The target is a YdhG-like domain-containing protein from Archaea.

Target sequence: MAPQQNASPEMVDDYLARVTPRFRTALQQLRRTIKAAAPGAEEIISYKMPAFRDNGMLVYYGAFKDHCSFFIASAKVRRQFSAELKPFETGKGTLRFTPDRPLPSGLVTRIVKARVAENASRRHAK

Starting binder: DEEIEDTYDIIFNAYGDTEEGASLFLEAFKELSGSKERREASLRIARRYSSKLADKLEEYAKNQ

A model of the two together, with the target as the first chain:
């Protein structure tokens, strides 16, 4: 389990308040989609960006100079959805999006649910 | 090892081989390397992303 216990939803609110309005709207929608897909997940700031965790890390997201990014904390899940993620990949597997070309909410929902299931199944692994 | 790989992958893709990336690699190393086995795996995995960052982690580990 990641040991980051020093952040709360208020810290994610603070992060988003510092993002430019254009990117903030896109990230707020992404946050709502993730929260709906994983209602029991905890929000934290990890490695200087917003993240969700539920029996381990789920996803990270954030704003950068000229784009937003979405990170899936599982190579296996990333491979499972690789064809659908391809339009958003730049370079070495980084997923980038902008307000004009957001990640589809249905795709985000399926990814988050897949990672939640993966983390839950680890309690049964030897 | 999956957790370690995922963590370093995220940090490197977000921040690259920069001073901020180095600081976060070290933070992740401290958090994830609680055993000899995990420490060795962490160094091996970090090296796949950056020899410079892995060297910094090795130096930290030697001074524990």
């Amino acid at each position: 389990m990641a040991p980051q216990q020093n952040a709360s939803p208020e810290m994610v609110d603070d992060y988003l308040a510092r993002v430019t309005p254009r990117f903030r709207t896109a990230l707020q929608q992404l946050r709502r989609t993730i929260k709906a897909a994983a209602p029991g997940a905890e929000e934290i700031i990890s490695y200087k960006m917003p993240a969700f965790r539920d029996n381990g890390m789920l996803v990270y997201y954030g704003a950068f100079k000229d784009h937003c990014s979405f990170f899936i904390a599982s190579a296996k899940v990333r491979r499972q959805f690789s064809a659908e993620l391809k339009p958003f990949e730049t370079g070495k597997g980084t997923l980038r999006f902008t307000p004009d070309r957001p990640l589809p909410s249905g795709l985000v929902t399926r990814i988050v649910k897949a990672r939640v299931a993966e983390n839950a199944s680890r309690r049964h692994a030897k | 090892d999956e957790e370690i790989e995922d963590t370093y992958d995220i940090i490197f893709n977000a921040y690259g081989d920069t001073e901020e990336g180095a600081s976060l690699f070290l933070e992740a190393f401290k958090e994830l390397s609680g055993s000899k086995e995990r420490r060795e795996a962490s160094l091996r995995i970090a090296r796949r992303y950056s020899s410079k960052l892995a060297d910094k982690l090795e130096e930290y580990a030697k001074n524990q």

All structures and binding effects here are computed rather than measured, so they may be mistaken.

## Candidate 1: position 10

Q: What is the predicted effect of I10W on binding?

A: Decline. In the starting binder, our first reference, I10 on helix 1 rests against the target's Y60 and F71. With tryptophan, the binder has no reliable placement, perhaps because the large ring cannot fit against those aromatics.

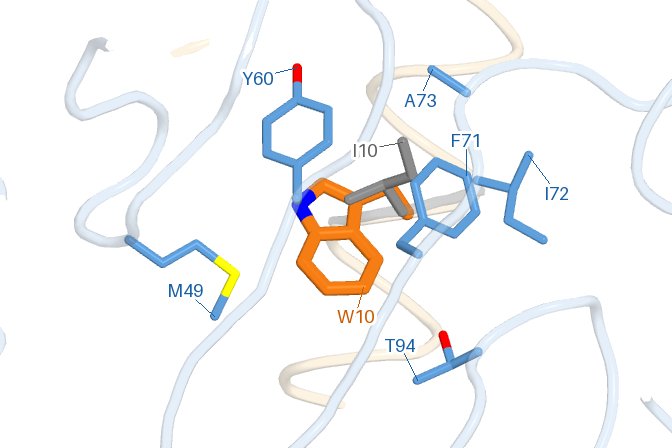
I10W near target Y60 and F71, with the old side chain gray, the new one orange and target residues blue. Each close-up shows one of several predicted models, with close polar atoms joined by dashes; the discussion ignores those that don't recur across predictions.

## Candidate 2: both interface helices

Q: What is E2L+D6N+A28P+E31Y predicted to do to affinity?

A: Reduce it. The binder's E2 and D6 have little contact to lose, but on helix 2, A28 touches target Y47 and E31 hydrogen-bonds to it. The variant's position is uncertain. A helix-breaking proline is a plausible culprit, though it is not tested alone.

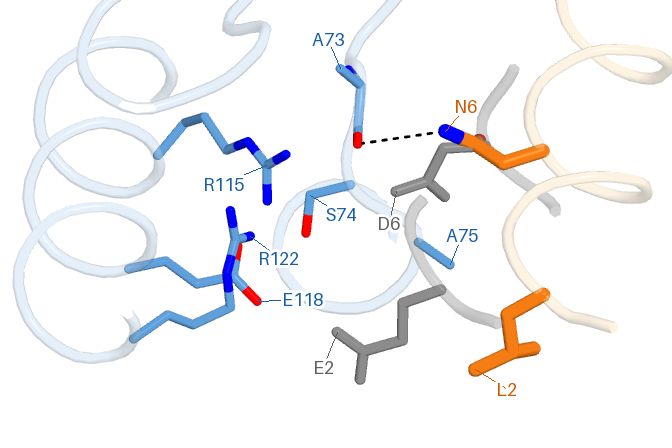
D6N and E2L, with target A73, S74, A75 and R115.

## Candidate 3: position 6

Q: Would D6I be expected to compromise the binder's hold?

A: No, the modelled hold tightens greatly. The aspartate only grazes target A73, S74 and A75, whereas isoleucine settles against A73. A nonpolar side chain probably covers that alanine's methyl group better than a charge that prefers water. This becomes the reference.

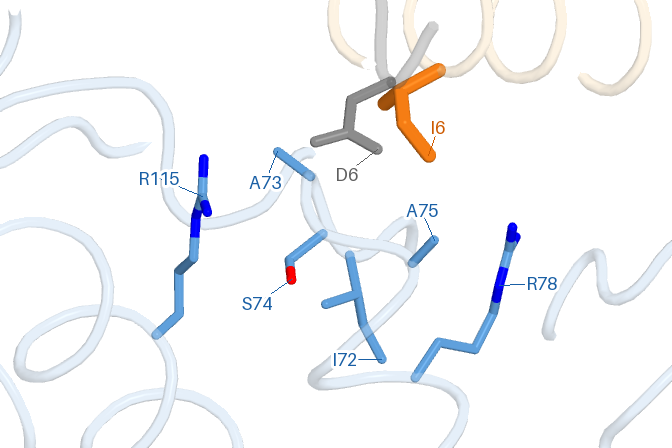
D6I beside target A73, S74 and A75.

## Candidate 4: three helices

Q: What affinity change is expected for I6D+L24A+E31K+R39T?

A: A large decrease. Binder position 6 loses its close fit with target A73, position 24 keeps target Y47 but loses K48, and position 31 gives up its hydrogen bond to Y47. Position 39 is off the interface. The binder's I10 picks up A73, which apparently cannot make up for the losses.

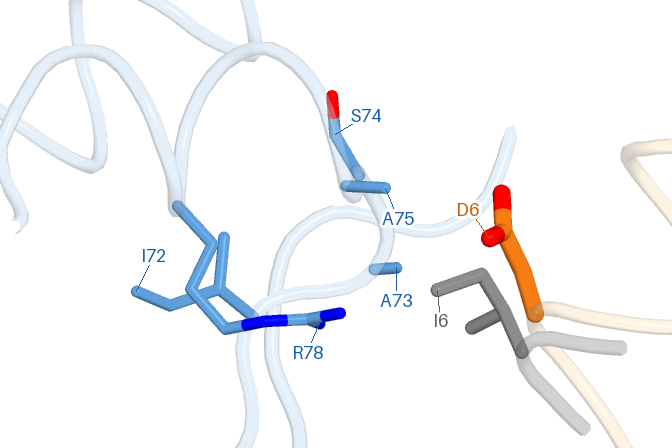
I6D beside target A73, S74 and A75.

## Candidate 5: position 15

Q: Can I order Y15D without worrying about predicted binding?

A: No, it is predicted to drop sharply. The binder's Y15, on helix 1, hydrogen-bonds to the backbone of target Y47 and leans on F64. Aspartate leaves no dependable binding pose, probably because it is too short and too polar to take over those jobs.

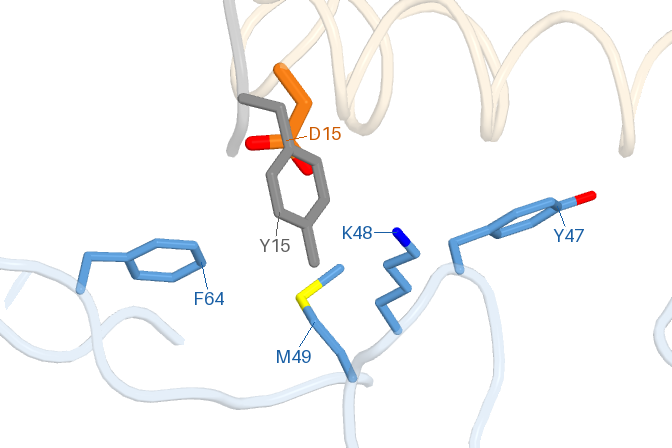
Y15D laid onto the reference pose, near target Y47, M49 and F64.

## Candidate 6: positions 9, 10, 13 and 27

Q: How would you sum up the computed effect of D9Y+I10Y+N13Q+E27V?

A: A steep decline, with no convincing docking. Binder D9 has no steady partner, but I10 meets target Y60 and F71, N13 hydrogen-bonds to target T94, and E27 lies against target Y47. Another large ring at position 10 may repeat the trouble with tryptophan, though any of the mutations could contribute.

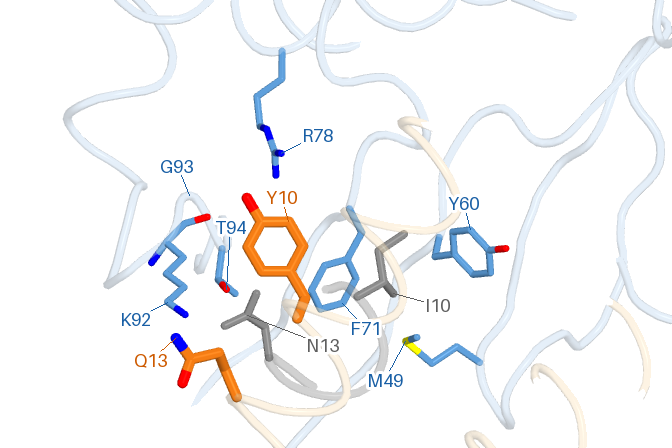
I10Y and N13Q laid onto the reference pose, near target Y60, F71 and T94.

## Candidate 7: helices 2 and 4

Q: What does S23E+L24S+E31K+K56E do to predicted affinity?

A: It raises it. Binder position 23, previously idle, forms a salt bridge with target K48. S24 keeps target Y47 but releases K48, K31 only brushes target S46 and Y47, and position 56 stays clear of the interface. The binder's Y15 now also rests on target Y47, and its E27 hydrogen-bonds to that residue's backbone.

Pairing an acid with the target's lysine is an appealing explanation, but it is not isolated. All four mutations enter the reference.

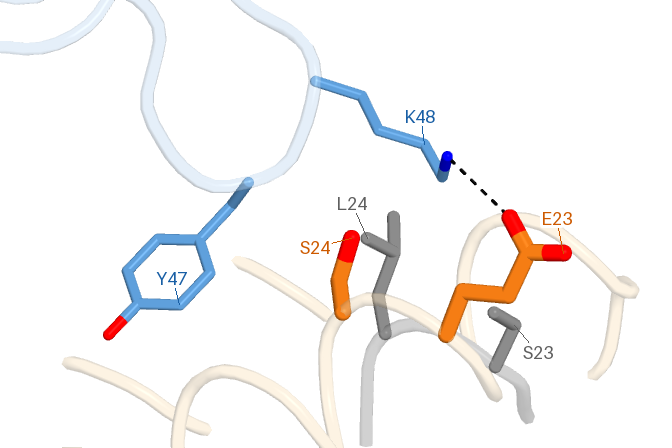
L24S and S23E beside target Y47 and K48.

## Candidate 8: position 11

Q: Is I11V likely to loosen the modelled grip?

A: Unlikely; it stays about the same. Both side chains touch target Y47 from helix 1, so isoleucine's extra carbon seems dispensable. The reference keeps I11.

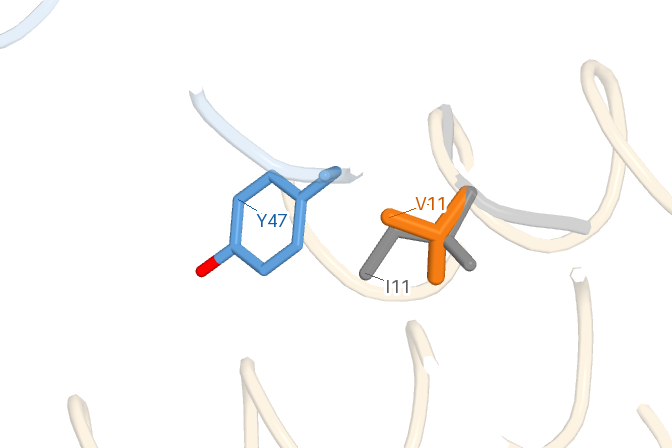
I11V beside target Y47.

## Candidate 9: positions 10, 11, 23 and 27

Q: What is the expected affinity change for I10V+I11S+E23I+E27K?

A: A large decrease, and the binder cannot be placed with confidence. The first two mutations trim nonpolar surface facing target Y60, F71 and Y47. The others remove the acids that pair with target K48 and bond to the Y47 backbone. The blame cannot be divided among them.

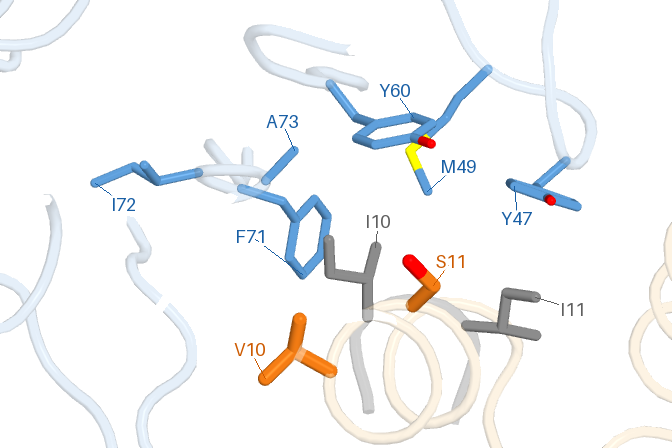
I10V and I11S laid onto the reference pose, near target Y47, Y60 and F71.

## Candidate 10: position 6

Q: Going by the predictions, is I6D safe to order?

A: No, binding likely drops. The contact with target A73 gives way to glancing approaches to A73, S74, A75 and R78. Even with that arginine nearby, the aspartate forms no salt bridge. This single reversal supports a nonpolar residue here.

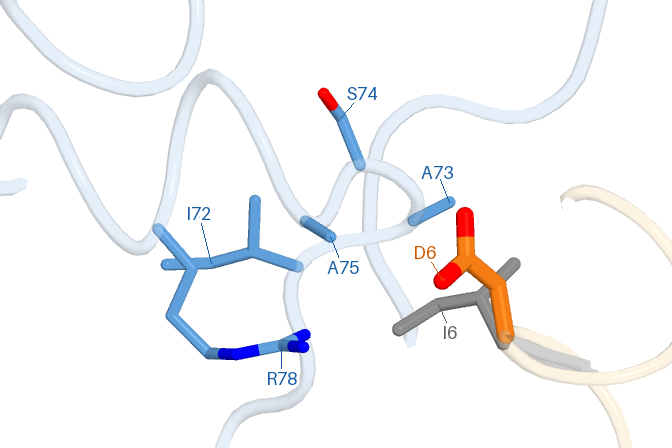
I6D near target A73, S74, A75 and R78.

## Candidate 11: positions 11, 14, 27 and 28

Q: Briefly, what is the predicted consequence of I11L+A14F+E27F+A28M?

A: A severe decline. The binder's I11, E27 and A28 surround target Y47, while A14 on helix 1 sits against target F64 and F71. No trustworthy pose emerges. Larger side chains may crowd these sites, and phenylalanine cannot make glutamate's side-chain hydrogen bonds.

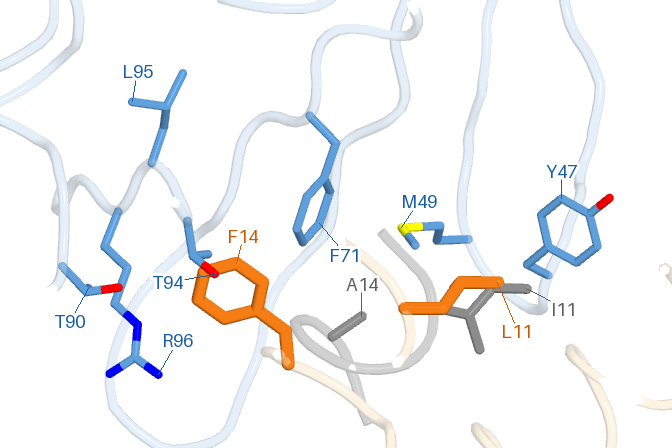
A14F and I11L laid onto the reference pose, near target Y47, M49 and F71.

## Candidate 12: along helix 1

Q: What happens to computed affinity with E2A+I10W+N13T+Y15K?

A: It falls a long way, leaving the binding mode unresolved. Binder E2 only skims the target. However, I10W already fares poorly alone, N13T alters the hydrogen-bond partner of target T94, and Y15K removes a ring that touches target Y47, M49 and F64.

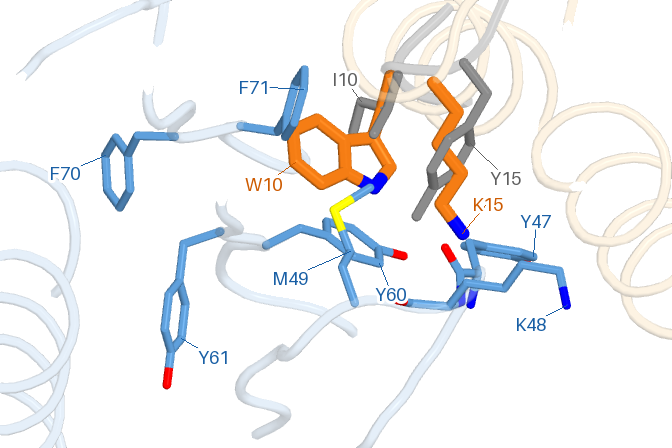
I10W and Y15K laid onto the reference pose, near target Y47, M49, Y60 and F71.

## Candidate 13: position 14

Q: Would A14M compromise the predicted hold?

A: Yes, badly. Alanine tucks against target F64 and F71, whereas the methionine variant finds no reliable pose. Both are nonpolar, so size is the likely problem: a small side chain may be what lets helix 1 approach these rings.

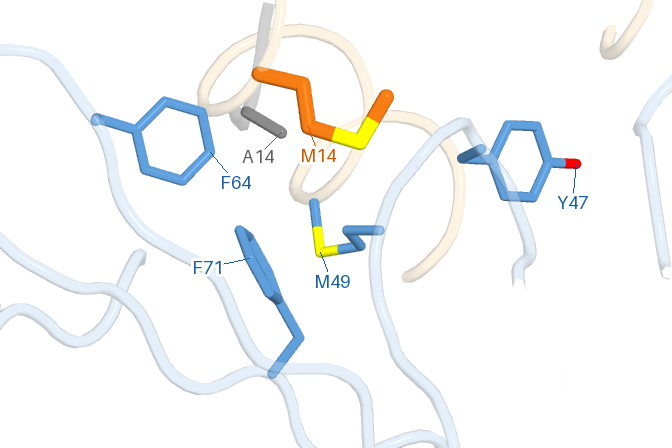
A14M near target F64 and F71.

## Candidate 14: position 15

Q: Which way is affinity expected to move with Y15R?

A: Down. Arginine keeps the hydrogen bond to the target's Y47 backbone, adds one to the K48 backbone and lies along K48. It loses tyrosine's close contact with target Y47, M49 and F64, suggesting that hydrogen bonds cannot replace the ring.

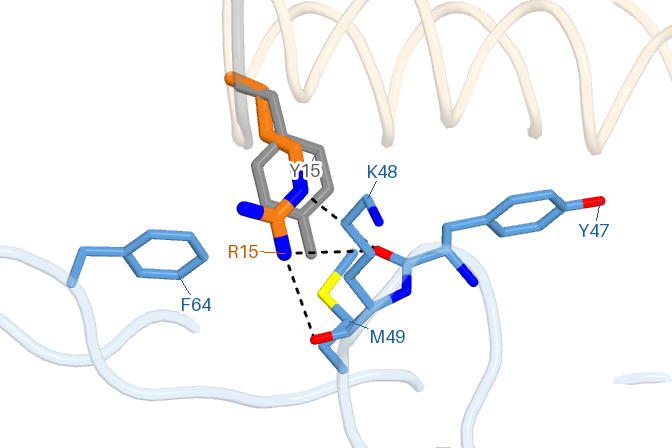
Y15R among target Y47, K48, M49 and F64.

## Candidate 15: positions 6, 12, 24 and 28

Q: Can I order I6Y+F12L+S24G+A28K and expect binding to hold up?

A: No, the predicted loss is large. Binder Y6 keeps target A73 and adds M57, and position 12 stays off the interface. K28 still meets target Y47, but G24 hardly does. The binder's E20 and E23 lose their close contact with target K48, and its E27 loses the backbone hydrogen bond. Glycine or the bulky lysine may be unsettling helix 2.

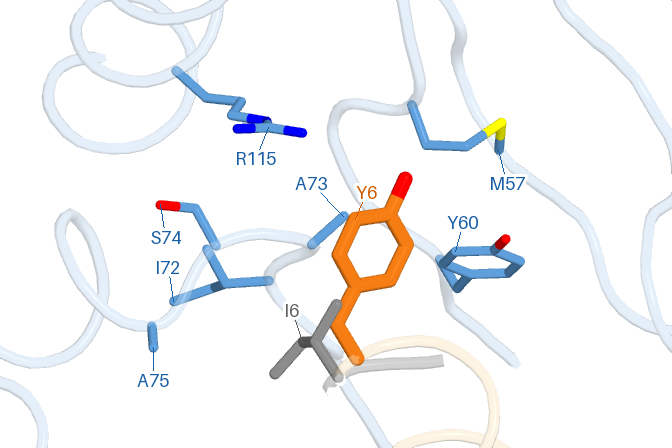
I6Y near target M57 and A73.

## Candidate 16: positions 13, 20, 24 and 27

Q: In short, what is the modelled binding result for N13W+E20T+S24N+E27M?

A: A major decline. Binder W13 loses the hydrogen bond to target T94, and M27 touches target Y47 without bonding to its backbone. N24 gains contact with target K48, but T20 and E23 slip off it. The lost polar contacts plausibly add up.

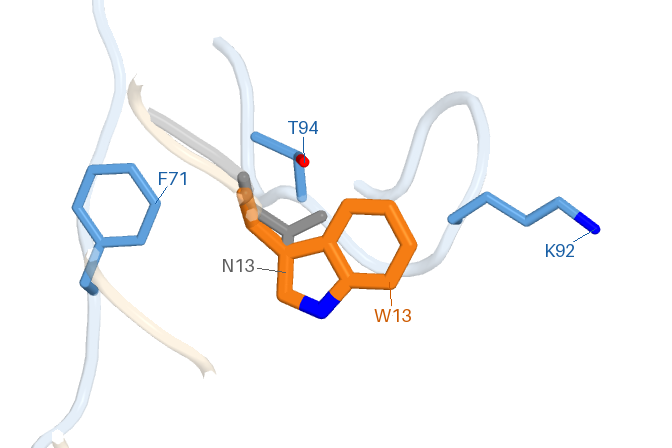
N13W near target F71, K92 and T94.

## Candidate 17: positions 11, 15, 34 and 53

Q: What should I11V+Y15W+G34T+L53H do to affinity, by the predictions?

A: Raise it. Binder V11 still touches target Y47. W15 preserves the hydrogen bond to the Y47 backbone and the contact with target F64, while shifting its other contacts from Y47 and M49 to K48. The binder's E27 and K31 both gain hydrogen bonds to target S46.

Tryptophan offers a ring and a hydrogen-bond donor, as tyrosine does, and I11V alone is neutral, so Y15W may be responsible. Still, the binder's loop position 34 and helix 4 position 53 could act without touching the target. All four mutations join the reference.

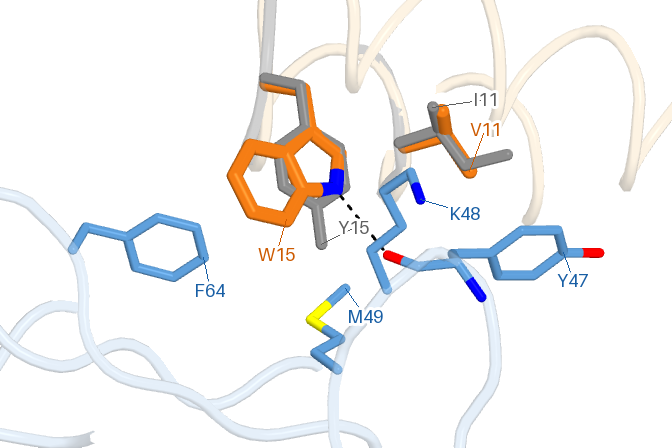
Y15W and I11V with target Y47, K48, M49 and F64.

## Candidate 18: position 64

Q: Is Q64N expected to weaken the hold?

A: No, it probably stays about the same. Neither amide at the binder's C-terminus makes steady contact with the target. The reference keeps Q64.

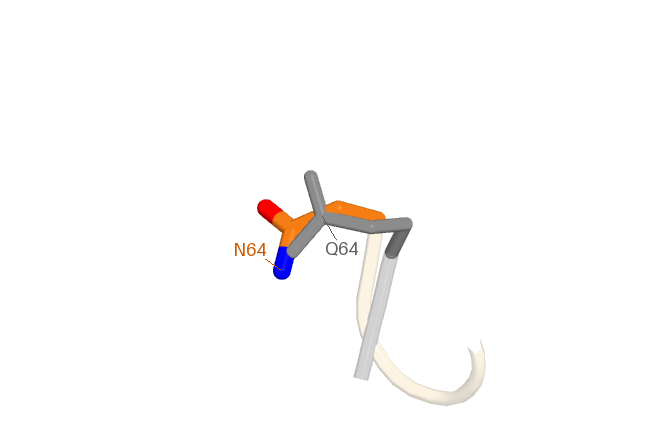
Q64N, with no target residue close enough to draw.

## Candidate 19: positions 10, 13, 15 and 27

Q: What affinity change is predicted for I10V+N13D+W15Y+E27K?

A: A large decrease, with the binder in a different pose. Its D13 hydrogen-bonds to target H67 and S69 and forms a salt bridge with R96, while V10 keeps target F71 but trades Y60 for M49. Binder positions 15 and 27 lose all steady contact, including their bonds to the target's Y47 backbone. The new contacts apparently do not repay that loss.

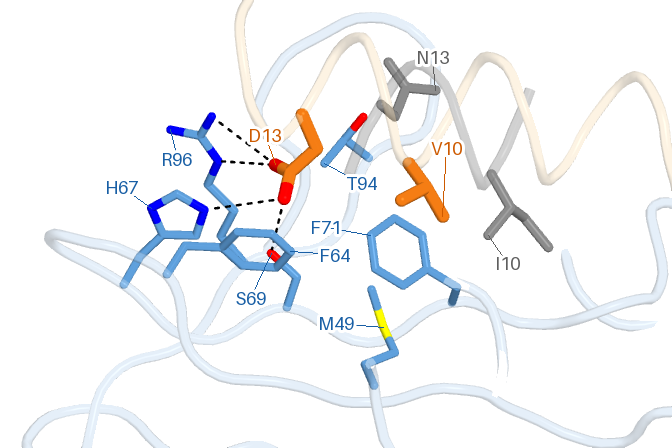
N13D and I10V near target M49, H67, S69, F71 and R96.

## What this target wants

The best design is candidate 17, predicted to bind far better than the start through a confidently modelled interface. It carries D6I+I11V+Y15W+S23E+L24S+E31K+G34T+L53H+K56E.

Final binder: DEEIEITYDIVFNAWGDTEEGAESFLEAFKKLSTSKERREASLRIARRYSSKHADELEEYAKNQ

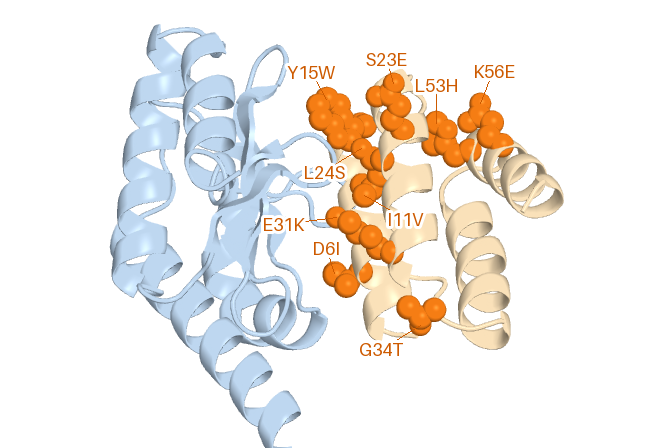
The final complex, with the target pale blue, the binder pale orange and side chains that differ from the start as orange spheres.

On helix 1, the predictions favor isoleucine at position 6 against target A73, isoleucine at 10 against target Y60 and F71, and a small alanine at 14 against target F64 and F71. Position 15 does best with an aromatic side chain that can hydrogen-bond to the target's Y47 backbone. Binder N13 bonds to target T94, and D9 pairs with target R78, though neither is tested alone.

Target Y47 is the hub, surrounded by the binder's T7, V11, S24, E27 and A28, and position 11 accepts valine or isoleucine. On helix 2, the favored design places E20 and E23 by target K48 and bonds to target S46 through E27 and K31. The evidence for these helix 2 choices comes only from combined mutations.

The predictions argue against aspartate at binder position 6, tryptophan at 10, extra bulk at 14 and charged replacements for the ring at 15. More tentatively, they discourage glycine or proline in helix 2 and any replacement of E27.